# An antibody Fv against a bacterial 2-oxoacid:acceptor oxidoreductase

Let's begin with a glutamate. It sits on a loop of our target, a bacterial 2-oxoacid:acceptor oxidoreductase, and our starting antibody Fv met it with an arginine from each chain. All the structures and binding outcomes here were computed, and none was measured.

The target: MEKKKKAIEVEINKEFCKGCSFCVDSCPKECLIMGEEINSVGYNFPVFINQEDCTGCGACSFLCPDIAIEVYQVV

The starting Fv: VH: QVQLVQSGAEVKKPGASVKVSCKASGYNIKHRSINWMRQAPGQGLEWMGWILEYERSSKYADKFQGRVTFTLDTSISTAYMELSRLRSDDTAVYYCARLGRGRSDRNYWGQGTLVTVSS VL: DVVMTQSPLSLPVTLGQPASISCRSSQSFVNGGGINLIHWYLQKPGQSPQLLIYKVSNRASGVPDRFSGSGSGTDFTLKISRVEAEDVGVYYCMQDLNNTRTFGQGTKLEIK

This is the structural model for those sequences.
């Protein structure tokens, strides 16, 4: 029996981010892009797009060296 | 097939405004910034700024702050650059571009729009 | 304001010979991955610019391996190992400062 698909949120703490883009490069569903805005220290940070395509795999969170990304299920 | 197609050449008098369009196809225009550049005859490229709808933000190069406005109409996938209070030294080819930053985020440029400002 | 200074501004080259273009930034900038955001563009006669090299040394898709980029800090170089006729045009370096961008003056490469 297939489980009903649950909504996934990817929350970015933009002030922790240093703009390395590892999360963007690693997302298999291309649900992240690097934005154009900068945080208070001058780095770009990612933007979560295409929420419907996100599987919640957590690769972006695991790869973030600055622990700026949380992935969680919305009930 | 990402493609950026710009509006045609324009001739303006000093003091007027010009609005150049840039129609995007092959991707969702909301998800990537559109950068604007210009190139005066025989001169180099000059960055004017960007607009990104997803962040609801834009940035203008200091030289153009107060004279240039970027807008988007996402319903027709079209970006606009409006430059006001034109001077003869605003004569240039104006480009829109998607300036990618990596292997999968590629560069795409419009064909350019010649704006001539003459008295 | 960041200034990108290219040299030479005019570069006549004999076909088949190497070419080298220098780009100096007035200010060093790296992202959190330690990467300089320096890119190289070629504008062939009558065309829009096209990306050659991104992030100092990475060739864009379809760019021949005779093009290479190098550098760090404030000093960056584009090299062409053997110039071909289709390499004629104006080369620009560009520094991406995350929310702003700055082009160098351009280097016109011609076959002599």
């Amino acid at each position: 029996m297939e489980k009903k698909k649950k909504a996934i949120e990817v929350e970015i703490n933009k002030e922790f981010c240093k703009g390395c883009s590892f999360c963007v490069d690693s997302c298999p569903k291309e649900c992240l892009i690097m934005g154009e805005e900068i945080n208070s220290v001058g780095y770009n940070f990612p933007v979560f797009i295409n929420q419907e395509d996100c599987t919640g795999c957590g690769a972006c969170s695991f790869l973030c060296p600055d622990i700026a990304i949380e992935v969680y299920q919305v009930v | 097939q990402v493609q950026l197609v710009q509006s045609g050449a324009e001739v303006k008098k000093p003091g007027a405004s010009v609005k150049v369009s840039c129609k995007a196809s092959g991707y969702n225009i909301k998800h990537r910034s559109i950068n604007w550049m210009r190139q005066a005859p025989g001169q180099g490229l000059e960055w004017m700024g960007w607009i990104l709808e997803y962040e609801r933000s834009s940035k203008y190069a200091d030289k153009f702050q107060g004279r240039v406005t970027f807008t988007l109409d996402t319903s027709i996938s079209t970006a606009y650059m409006e430059l006001s209070r034109l001077r003869s030294d605003d004569t240039a080819v104006y480009y829109c571009a998607r300036l990618g930053r990596g292997r999968s985020d590629r560069n795409y440029w419009g064909q350019g729009t010649l704006v001539t400002v003459s008295s | 304001d960041v200034v990108m200074t290219q040299s030479p501004l005019s570069l006549p080259v004999t076909l088949g010979q190497p070419a080298s273009i220098s780009c100096r930034s007035s200010q060093s900038f790296v992202n959190g991955g330690g990467i300089n955001l320096i890119h190289w563009y070629l504008q062939k006669p009558g065309q829009s610019p096209q990306l050659l090299i991104y992030k100092v040394s990475n060739r864009a898709s379809g760019v021949p391996d005779r093009f290479s980029g190098s550098g760090s800090g404030t000093d960056f170089t584009l090299k062409i190992s053997r110039v071909e006729a289709e390499d004629v045009g104006v080369y620009y370096c560009m520094q991406d400062l995350n929310n702003t961008r700055t082009f160098g003056q351009g280097t016109k490469l011609e076959i002599k």

Numbering runs sequentially along each chain. Binder residues carry VH or VL, and unprefixed residues belong to the target.

That glutamate, E36, formed salt bridges with VH R101 and VL R101, while VH S33, VH W50 and VH L52 gathered around it. VH also covered the hydrophobic V47 and I49, and VL reached the loops around K18 and N44.

## 1. VH R32->Y

If VH R32->Y was made, the prediction went, the binder would bind better. The CDR-H1 arginine had only grazed I33 and I49, whereas tyrosine settled against I33, plausibly a better match for hydrophobic surface. In CDR-H3, VH R103 and VH R106 gained salt bridges to E30, and VH R103 hydrogen-bonded to the C27 backbone. This became the running best.

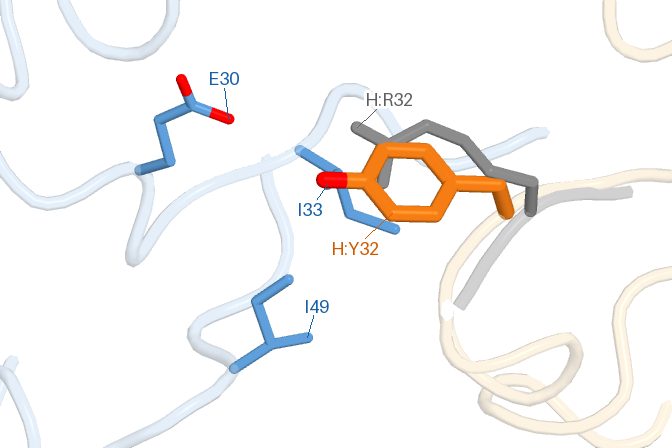
VH R32->Y near E30, I33 and I49, with the old side chain gray, the new one orange and target residues blue. Throughout, dashed lines are the polar contacts of just the one model drawn; a bond that most other predictions lack is treated as absent in the text.

## 2. VH L52->E

VH L52->E was a probable impairment, and a large one. This CDR-H2 leucine had rested against E36, and with glutamate there, the binder could not be placed reliably. Putting an acid beside an acid may have contributed. Leucine stayed.

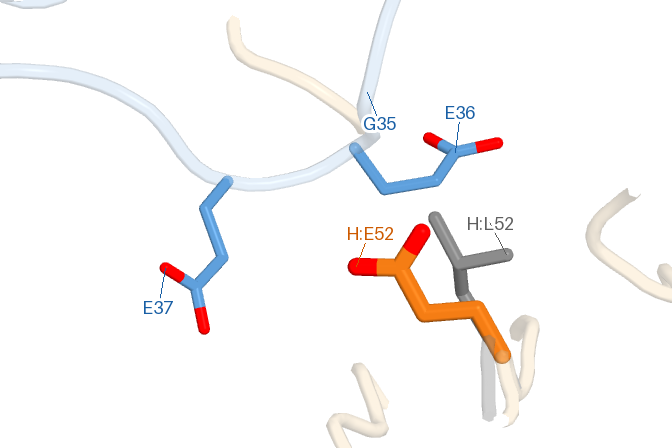
VH L52->E laid onto the earlier pose, near G35, E36 and E37.

## 3. VL K55->H

So here's the deal with VL K55->H: predicted binding was about the same. The CDR-L2 lysine's salt bridge to D25 disappeared, histidine found no lasting partner, and VH R103 lost its bonds to C27 and E30. Apparently those links added little net benefit here. The running best kept lysine.

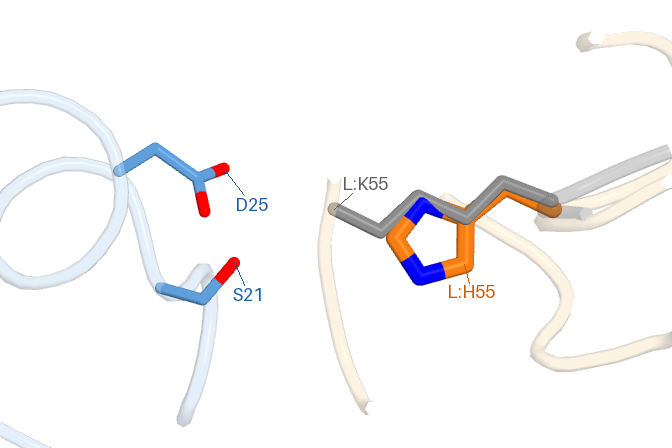
VL K55->H beside S21 and D25.

## 4. VH L52->K

In the VH L52->K variant, modelled binding was far weaker than in the running best. Lysine might seem a natural partner for E36, but again no trustworthy pose emerged. Since both charges failed, I'd infer that leucine's compact, nonpolar fit against E36 was what counted.

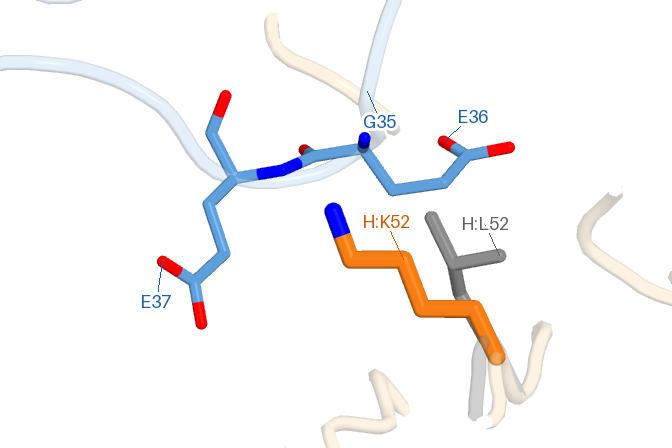
VH L52->K laid onto the earlier pose, near G35, E36 and E37.

## 5. VH Y32->K

VH Y32->K left the binder looser than the running best, by prediction. Lysine only brushed I33, where the ring had nestled. The pose shifted, VH S57 let go of E37, and VH R103 lost the C27 backbone. Like the original arginine, a flexible cation seemed ill suited to this patch.

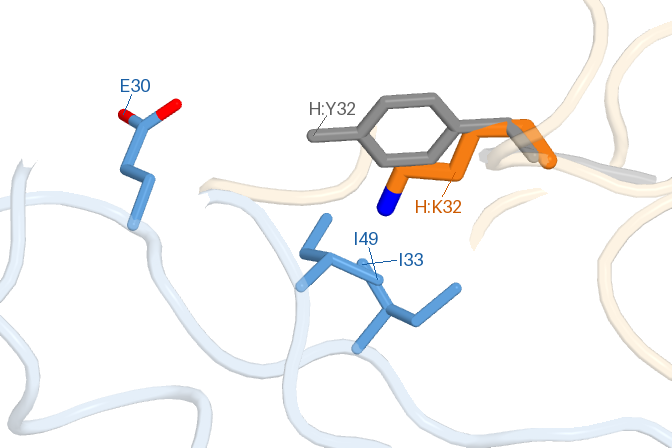
VH Y32->K with E30, I33 and I49.

## 6. VL G32->F + VL G33->T

VL G32->F + VL G33->T was computed to be unfavorable. In CDR-L1, the backbone hydrogen bond from VL G32 to K18 gave way to a glancing touch, and threonine lost glycine's faint contact with C20. VH contacts rearranged too, with gains at E36 and M34 and losses at E37, V47 and F48. The loop may have needed glycine's flexibility, though neither change was tested alone.

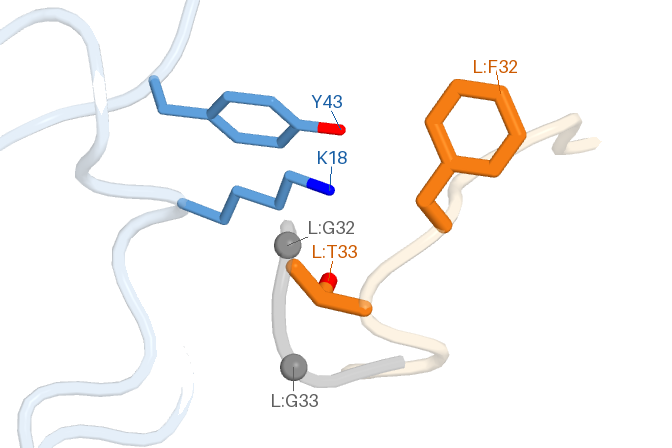
VL G32->F + VL G33->T near K18 and Y43, with the old binder laid onto the new pose.

## 7. VH Y32->S

With VH Y32->S, the binder was expected to bind worse. Serine kept a hydroxyl but lost the packing on I33 and made no stable contact in its place. That suggests tyrosine's value lay in its ring, and tyrosine stayed.

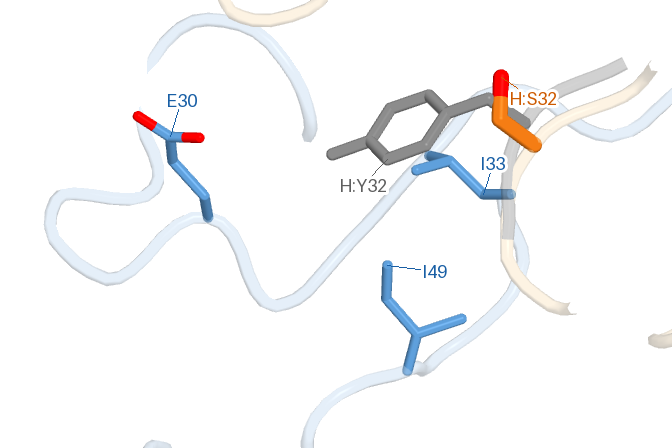
VH Y32->S alongside E30, I33 and I49.

## 8. VH Y54->V + VL N98->Q

VH Y54->V + VL N98->Q was a large predicted improvement. In CDR-H2, valine still leaned on V47 but gave up tyrosine's contact with I49 and hydrogen bond to the F48 backbone. In CDR-L3, glutamine kept the hydrogen bond to the G42 backbone, packed against G42 instead of N44, and bonded to N44 through its own backbone.

A smaller hydrophobe may have seated more easily, or the longer amide fitted better, but we can't divide the credit. Both changes were carried forward.

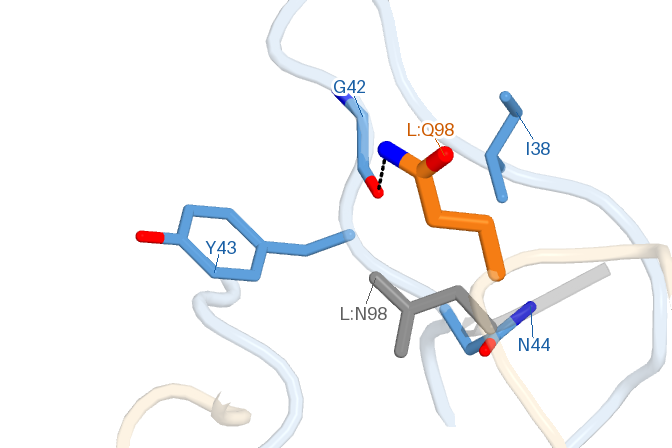
VL N98->Q among I38, G42, Y43 and N44.

## 9. VL Q98->G

Here's the story with VL Q98->G: it bound about equally well in the prediction. The G42 contacts vanished, while the backbone hydrogen bond to N44, which needs no side chain, survived. Glutamine's side chain thus looked dispensable, although the running best retained it.

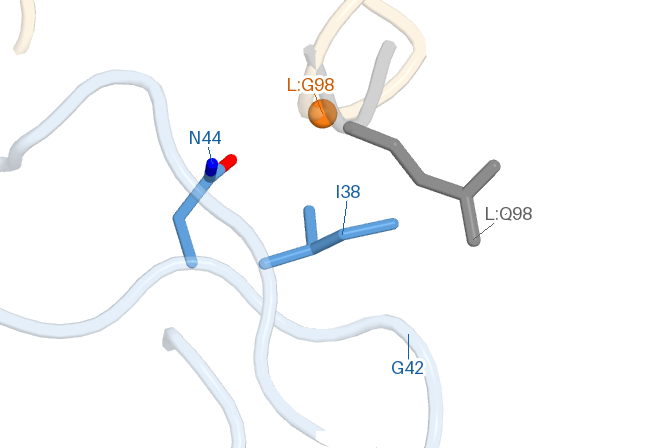
VL Q98->G near I38, G42 and N44.

## 10. VH R106->N

In the VH R106->N variant, computed binding was about as strong as in the running best. The CDR-H3 salt bridge to E30 was lost, and asparagine put nothing in its place. Salt bridges often barely repay the cost of shedding water, which might apply here. The change was not kept.

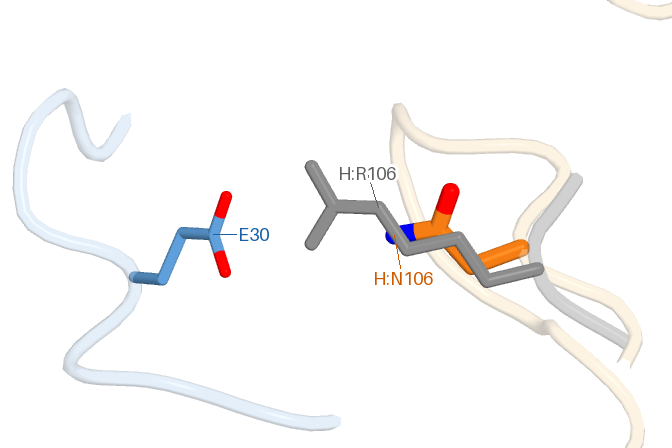
VH R106->N beside E30.

## 11. VH S33->H

VH S33->H made the binder far looser than the running best, according to the prediction. Both serine and histidine, in CDR-H1, hydrogen-bonded to E36 and lay against it, so the contacts don't explain the drop. My guess is that the ring crowded an already busy spot. Serine stayed.

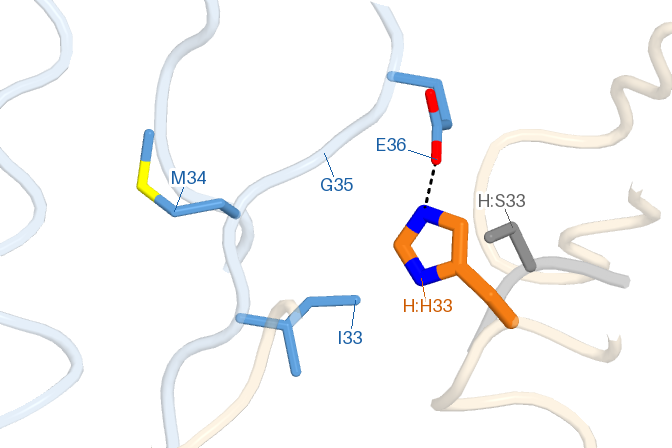
VH S33->H with I33, M34, G35 and E36.

## 12. VH H31->D + VL F29->L

VH H31->D + VL F29->L was predicted to be favorable. In CDR-H1, aspartate kept histidine's contact with I49 but lost its hydrogen bond to N50. In CDR-L1, neither phenylalanine nor leucine engaged the target consistently.

The gains lay elsewhere: VH L52 reached I33, VL I35 reached C20, and VL G33 bonded backbone to backbone with K18, though VL N31 stopped packing against G19. Perhaps the loops resettled, through either change or both. This became the running best.

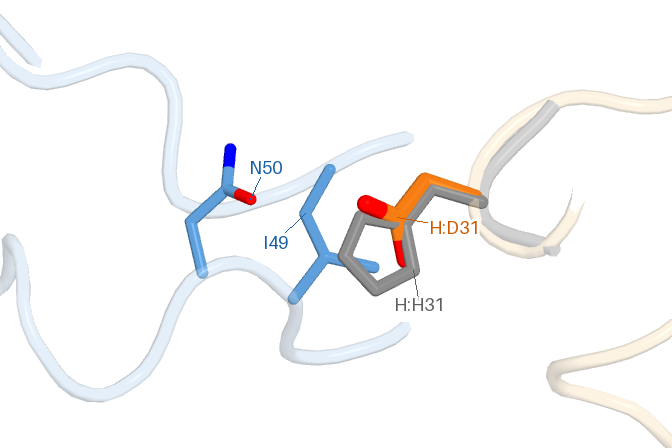
VH H31->D next to I49 and N50.

## 13. VL Q98->G

If VL Q98->G was made on this running best, the binder was expected to bind better. Glycine again dropped G42 and held N44 through its backbone. This time, VH R101 traded its hydrogen bond with N44 for a backbone one with M34, while VH R103 bonded to the C27 backbone and lay against E30.

The same change had been neutral in variant 9, so its benefit apparently depended on the pair adopted in between. Glycine was carried forward.

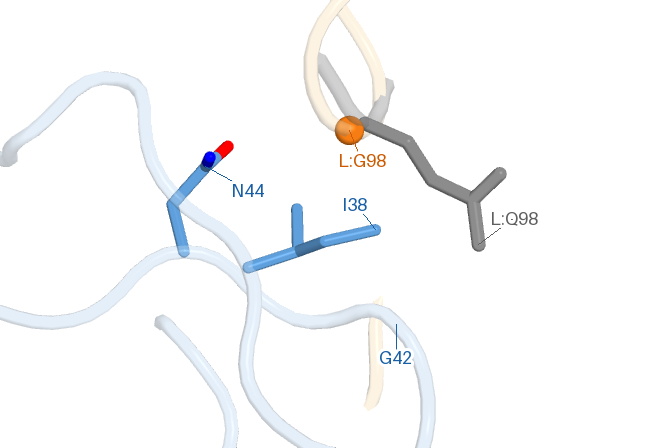
VL Q98->G with I38, G42 and N44.

## 14. VL N31->Y

VL N31->Y was a severe predicted impairment. The CDR-L1 asparagine had hydrogen-bonded to the G19 backbone. Tyrosine lost that bond, although it still touched G19, reached Y43 and hydrogen-bonded to N44. Meanwhile, CDR-H3 surrendered its recent gains at M34, C27 and E30. The ring's extra contacts seemed to come at the expense of the wider fit.

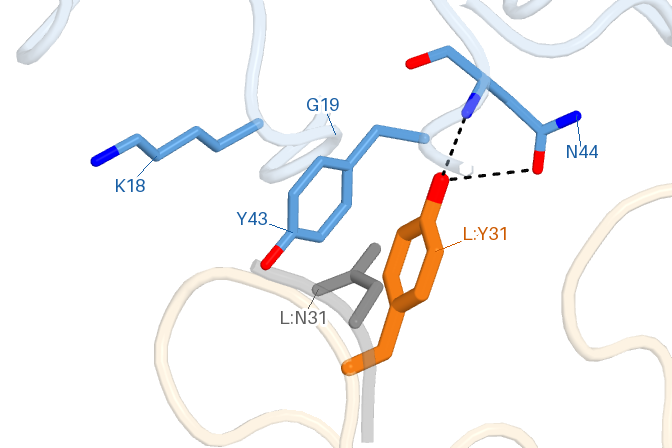
VL N31->Y among K18, G19, Y43 and N44.

## 15. VL G33->M + VL I35->V

So what about VL G33->M + VL I35->V? It was predicted to bind worse. Methionine kept the backbone bond to K18 and added packing against K18, C20 and P65, while the shorter valine lost C20. VH R101 also lost its backbone bond to M34, and VH R103 its hold on E30. Reshaping CDR-L1 may again have unsettled CDR-H3, and the pair was set aside.

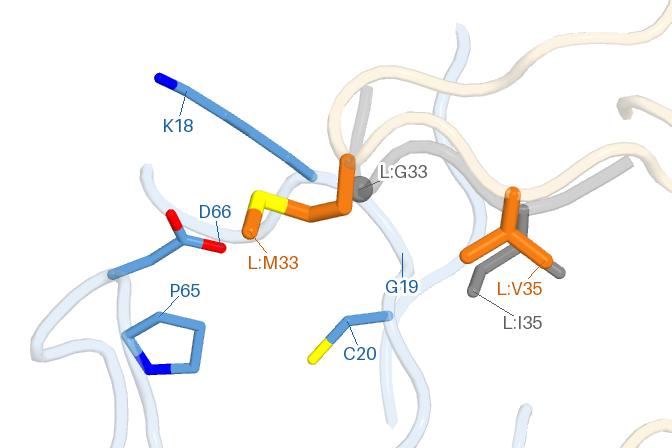
VL G33->M + VL I35->V near K18, G19, C20, P65 and D66.

## 16. VH L52->F + VL R101->N

In the VH L52->F + VL R101->N variant, modelled binding was weaker than in the running best. Phenylalanine kept E36 and reached V47 but lost leucine's contacts with I33 and G35, and VH V54 slipped off I49. In CDR-L3, asparagine forfeited the salt bridge to E36. Poorer shape, lost charge or both could have been responsible, and neither change was kept.

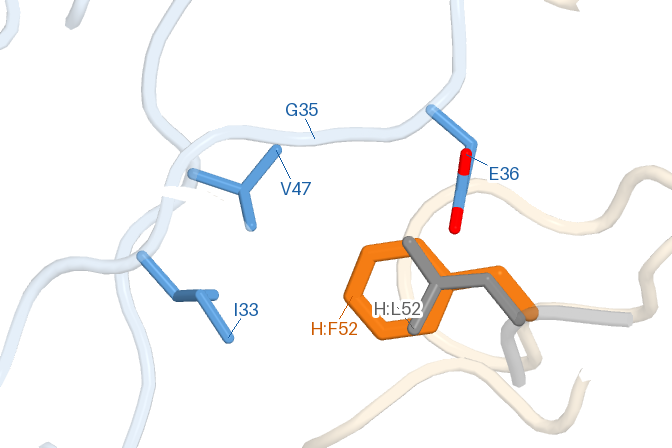
VH L52->F with I33, G35, E36 and V47.

## What this target wants

The overall best was variant 13, predicted to bind far better than the start. It carried VH H31->D + VH R32->Y + VH Y54->V + VL F29->L + VL N98->G.

Its sequence: VH: QVQLVQSGAEVKKPGASVKVSCKASGYNIKDYSINWMRQAPGQGLEWMGWILEVERSSKYADKFQGRVTFTLDTSISTAYMELSRLRSDDTAVYYCARLGRGRSDRNYWGQGTLVTVSS VL: DVVMTQSPLSLPVTLGQPASISCRSSQSLVNGGGINLIHWYLQKPGQSPQLLIYKVSNRASGVPDRFSGSGSGTDFTLKISRVEAEDVGVYYCMQDLGNTRTFGQGTKLEIK

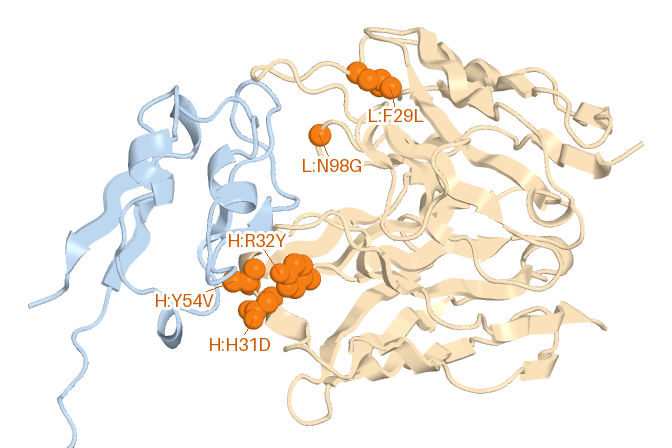
The whole final complex, with the target pale blue, the binder pale orange and side chains that differ from the start as orange spheres.

That brings us back to E36. The predictions favored surrounding it with a small hydrogen-bonding residue at VH 33 and leucine at VH 52, alongside VH W50 and the arginines at VH 101 and VL 101. For the hydrophobic surface of I33, V47 and I49, they favored an aromatic ring at VH 32 and, as part of a pair, a compact valine at VH 54.

In VL, the preferred design relied heavily on backbone hydrogen bonds: VL N31 to G19, VL G32 and VL G33 to K18, and VL G98 to N44. Contacts from VH R103 to C27 and E30 accompanied some improvements, whereas the salt bridges from VL K55 and VH R106 looked expendable.

The predictions argued against either charge at VH 52, histidine at VH 33, losing the ring at VH 32, and added bulk across VL 31 to 33. Above all, they favored side chains that fitted without disturbing the neighboring loops, even when a larger one touched more of the target.